Student: The target is an HNH endonuclease from Pseudomonadota: MPDKIKAVKAARARAFRIQAGHCCYCGWPMWLDNPSAFAARYNLSRREAAWFQRTAEHCIAKCEGGTNRAENIRAACRFCNQRRHRRATVPDAKAYACLVRNRMLKGGWHSPALFKRMPVPYFSW

The starting minibinder is: DKETKILILIFKIYNKLQKQQEKAKKKDDDEKADFFQEMKKSFPSQYESFRKKINSKKSKKKKKK

Tutor: Every structure and binding outcome here is a computed best guess, not a measurement.

Student: The first step is I8->E/R51->S/N55->H. Binder I8 rests against target G107 and F115, R51 contacts target K116 and R117, and N55 grazes K116. Does this compromise binding?

Tutor: Yes, predicted binding falls sharply, and no reliable pose emerges. A charge beside the target's F115 ring may be costly, but the mutations can't be separated.

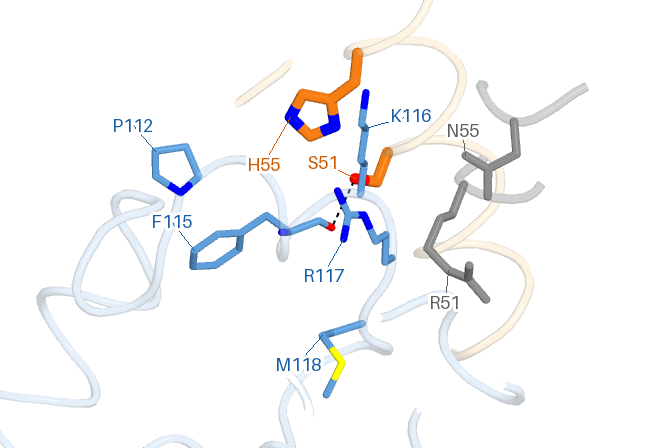
R51->S and N55->H near target F115, K116 and R117, with old side chains gray, new ones orange and target residues blue. Here and below, any dashes link polar atoms that lie close in one sampled model; some don't hold up in repeat predictions, and the text doesn't count them.

Student: Back on the starting design, tell me plainly whether E3->D/R51->Q helps or harms. E3 forms a salt bridge with target K116, and R51 hydrogen-bonds to the backbone of target R117.

Tutor: It harms predicted binding badly, leaving the binder's placement uncertain. Aspartate may be too short for the salt bridge, though either mutation could be responsible.

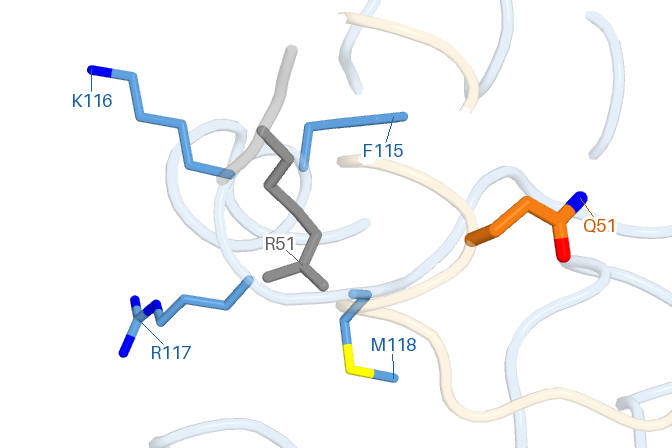
R51->Q overlaid on the earlier pose, near target K116 and R117.

Student: With R51->Q alone, replacing that second-helix arginine beside target K116 and R117, is the complex more or less stable?

Tutor: More stable in the prediction, so this becomes the current lead. Q51 hydrogen-bonds to the backbone of target F115, K116 and M118, although binder I54 loses touch with K116. A neutral amide probably suits this backbone better than a positive charge beside two basic residues. It also points to E3->D as the previous step's problem.

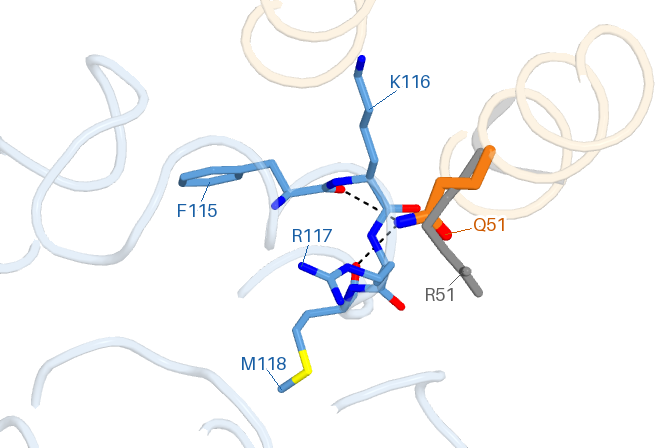
R51->Q near target F115, K116, R117 and M118.

Student: Is it true that D1->S/N15->Q/Q18->Y leaves binding unaffected? D1 pairs with target K116, N15 touches target L105 and F123, and Q18 touches target Y122.

Tutor: No, predicted binding drops steeply, with no dependable pose. Serine cannot form a salt bridge, and the larger residues may crowd the target, but the blame is unresolved.

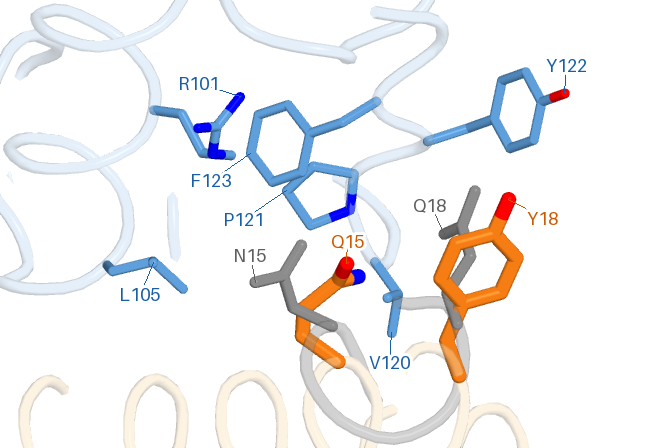
N15->Q and Q18->Y near target L105, Y122 and F123.

Student: Should I8->F be avoided? The isoleucine sits against target G107 and F115.

Tutor: Yes, modelled binding is far weaker than the current lead's, and the arrangement is uncertain. Hydrophobicity alone seems insufficient: the space may fit a branched chain but not a ring.

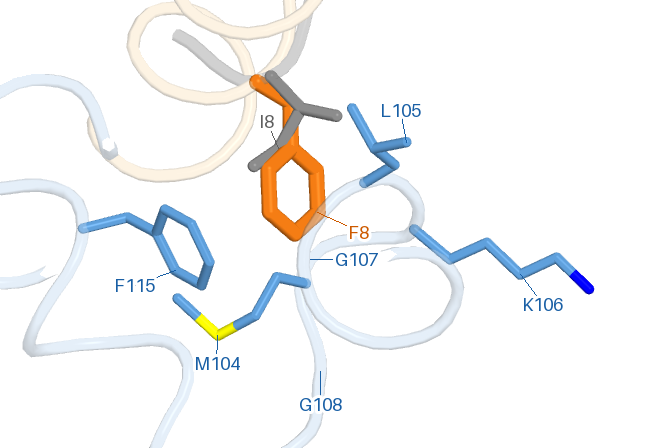
I8->F overlaid on the lead's pose, near target G107 and F115.

Student: Give a verdict on D1->Y/Y14->I/Y47->V: tighter, looser or the same? D1 pairs with target K116, and both tyrosines touch target V120. Y47 also meets target P119 and hydrogen-bonds to the F115 backbone.

Tutor: Much looser, by prediction, with no trustworthy pose. Losing a charge, two rings and a hydrogen-bonding hydroxyl together could explain it.

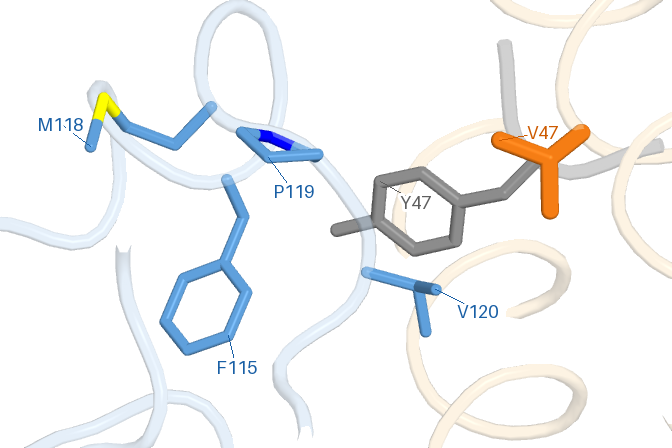
Y47->V overlaid on the lead's pose, near target F115, P119 and V120.

Student: Does T4->I compromise binding? T4 only brushes target P112, F115 and K116.

Tutor: Yes, severely, in a prediction that settles on no clear pose. Such light contacts don't explain it; perhaps this spot needs something small or polar.

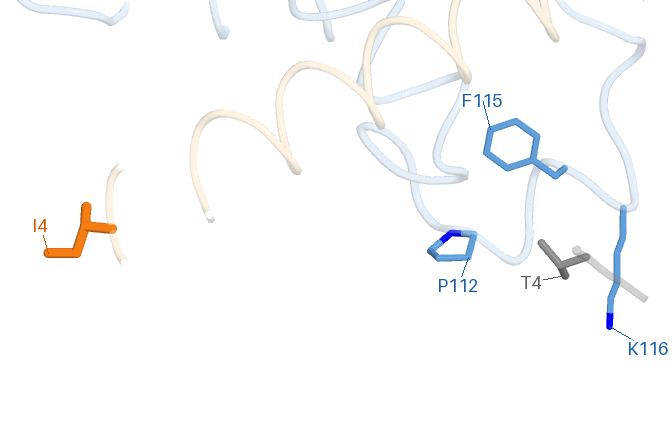
T4->I overlaid on the lead's pose, near target P112, F115 and K116.

Student: Does Q18->M/K19->R help or harm? Q18 touches target Y122, and K19 lies near the similarly charged target R101.

Tutor: It greatly harms computed binding, and the binder's position becomes doubtful. Methionine gives up a polar amide while arginine keeps the repulsion, but neither is isolated.

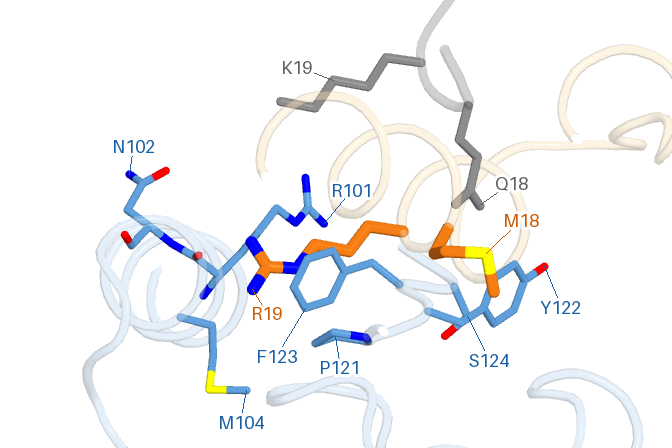
Q18->M and K19->R overlaid on the lead's pose, near target R101, Y122 and F123.

Student: What about T4->I/K12->R, more or less stable? T4 skims target P112, F115 and K116, and K12 leans on target L105.

Tutor: Far less stable, as predicted, again without a credible pose. T4->I does that alone, so we learn little about K12->R.

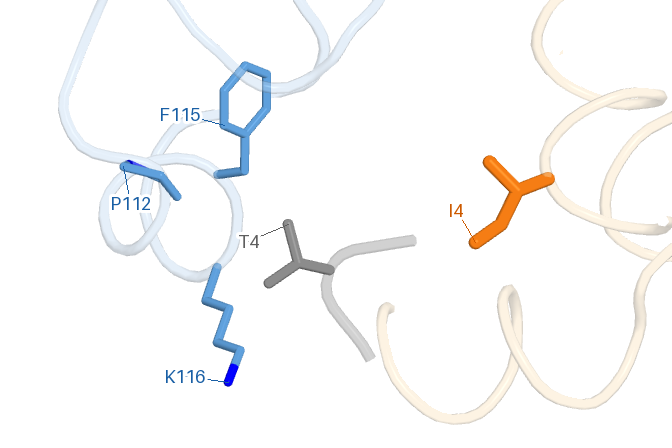
T4->I overlaid on the lead's pose, near target P112, F115 and K116.

Student: Is binding unaffected by E3->D/K25->E/Q51->N? E3 pairs with target K116, K25 has no lasting contact, and Q51 bonds to the target backbone.

Tutor: No, it is expected to fall sharply, and the pose is unreliable. Positions 3 and 51 keep their chemistry but each lose a methylene, so reach may matter.

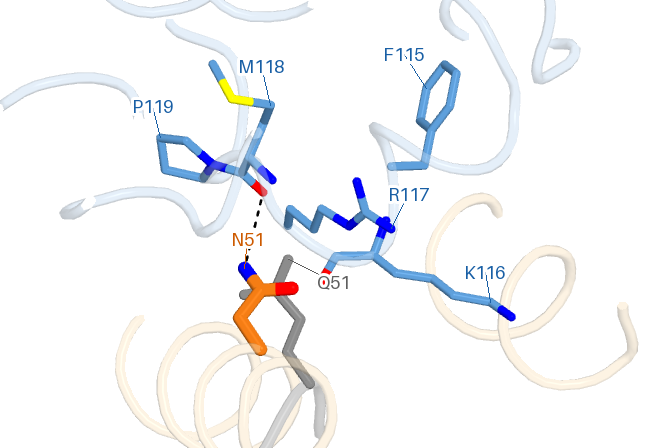
Q51->N near target F115, K116 and M118.

Student: Should E3->Q/F11->L/K12->T be avoided? E3 pairs with target K116 and K12 touches target L105. F11 nestles among target M104, L105, F115, V120, P121 and F123.

Tutor: Yes, predicted binding plunges, with no convincing placement. Leucine probably underfills that hydrophobic pocket, though the missing charge or shorter residue 12 could contribute.

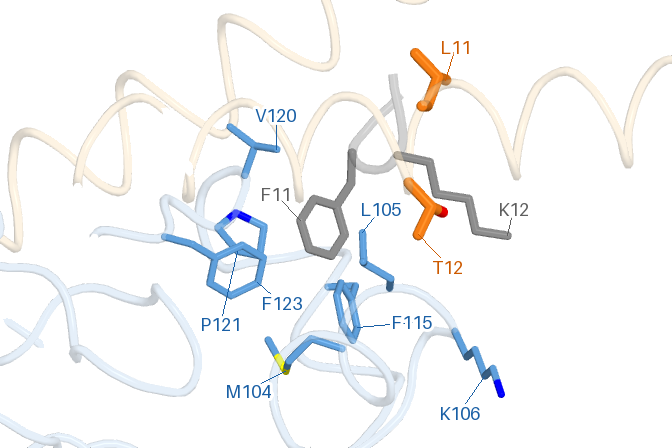
F11->L and K12->T overlaid on the lead's pose, near target L105, F115 and F123.

Student: Your verdict on I8->D/F11->N/Y47->A? All three original residues contact target F115, and F11 and Y47 also cover target V120.

Tutor: Far looser in the prediction, with no settled pose. Small or polar replacements presumably strip away much of the hydrophobic interface.

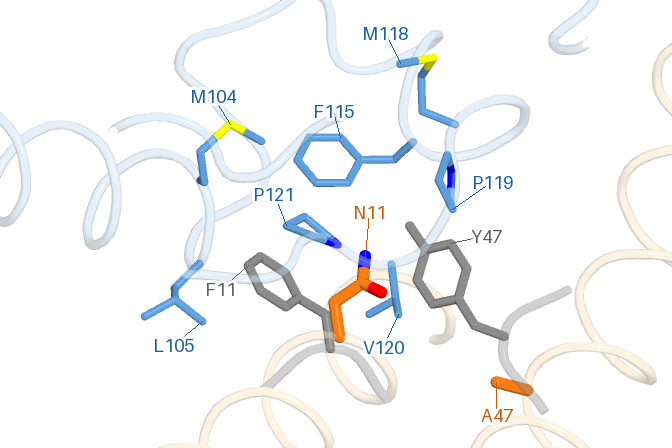
F11->N and Y47->A overlaid on the lead's pose, near target L105, F115 and V120.

Student: Does K12->R/Q37->H/K40->M compromise binding? K12 lies against target L105, while Q37 and K40, on the second helix, make no persistent target contact.

Tutor: No, it's a predicted improvement, and all three carry into the current lead. R12 still touches L105 and adds a hydrogen bond to its backbone. Binder Y14 gains target Y122, and I54 regains target K116. However, Q51 loses its bond to K116, and binder K58 approaches that like charge. Arginine's new bond is a plausible cause, but H37 and M40, still without steady contacts, could act indirectly.

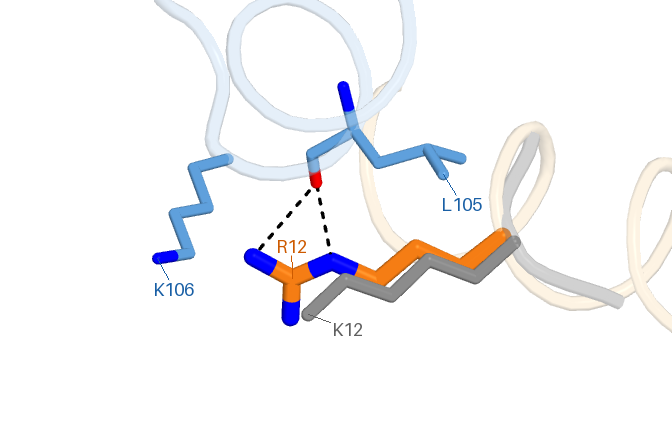
K12->R near target L105 and K106.

Student: Does E3->Y/I8->Q/R12->K help or harm? E3 pairs with target K116, I8 touches target G107 and F115, and R12 bonds to the L105 backbone.

Tutor: It harms predicted binding greatly. Y3 makes no stable contact, K12 lacks the backbone bond, and both Q8 and F11 lose target F115. Q51 recovers its K116 bond, but binder K19 nears the like charge of target R101. The combined losses probably outweigh that one gain.

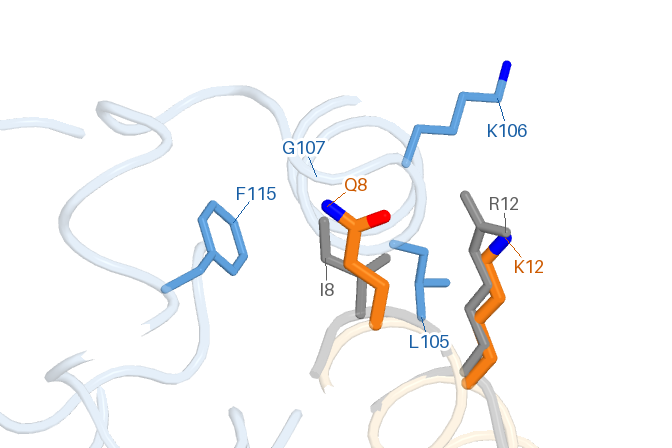
I8->Q and R12->K near target L105, G107 and F115.

Student: Is the complex more or less stable with Q18->H/P44->Q? In the current lead, Q18 hydrogen-bonds to the backbone of target F123, and P44 touches target V120.

Tutor: It is computed to be more stable, so both join the current lead. H18 keeps the bond and adds contact with target Y122, while Q44 still touches V120. Histidine offers both a ring and hydrogen bonding, and removing proline may steady the second helix. Either could account for the gain.

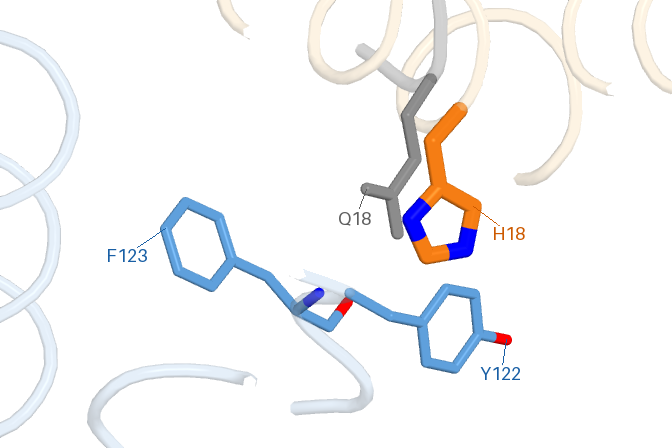
Q18->H near target Y122 and F123.

Student: Is it true that H18->Y leaves binding unaffected? H18 meets target Y122 and bonds to the F123 backbone.

Tutor: No, predicted binding drops, so H18 stays. Y18 keeps both interactions and also presses against F123, but binder Y14 loses target Y122. The larger ring may gain contact at its neighbor's expense.

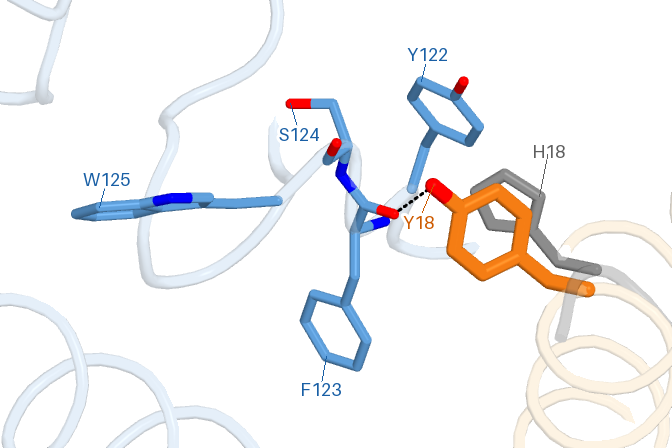
H18->Y near target Y122 and F123.

Student: Which design is best overall?

Tutor: The one carrying K12->R/Q18->H/Q37->H/K40->M/P44->Q/R51->Q, with a confidently modelled interface and far better predicted binding than the start: DKETKILILIFRIYNKLHKQQEKAKKKDDDEKADFFHEMMKSFQSQYESFQKKINSKKSKKKKKK

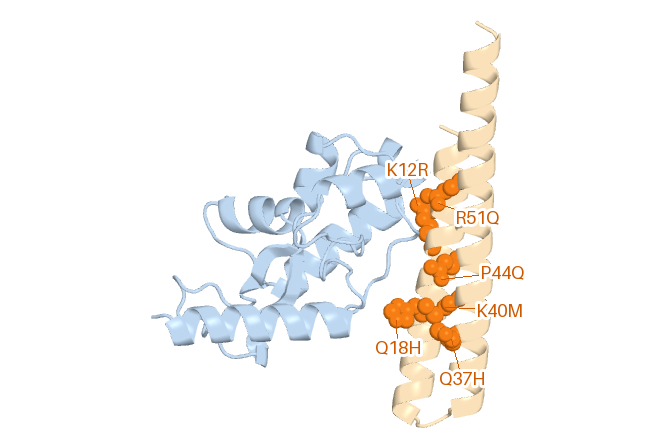
The final complex, with the target pale blue, the binder pale orange and side chains that differ from the start as orange spheres.

Student: What does this target want from a binder?

Tutor: The predictions favor a hydrophobic center: binder F11 in the pocket around target L105, F115 and V120, flanked by I8, Y14 and Y47. They favor acidic D1 and E3 beside target K116, and hydrogen bonds to the target's backbone from R12, H18, Y47 and Q51.

They disfavor phenylalanine at binder position 8, isoleucine at 4, tyrosine at 18 and arginine at 51. Shortening E3 or Q51, shrinking the central aromatics or making position 8 polar also looks risky, though that evidence comes from combined mutations.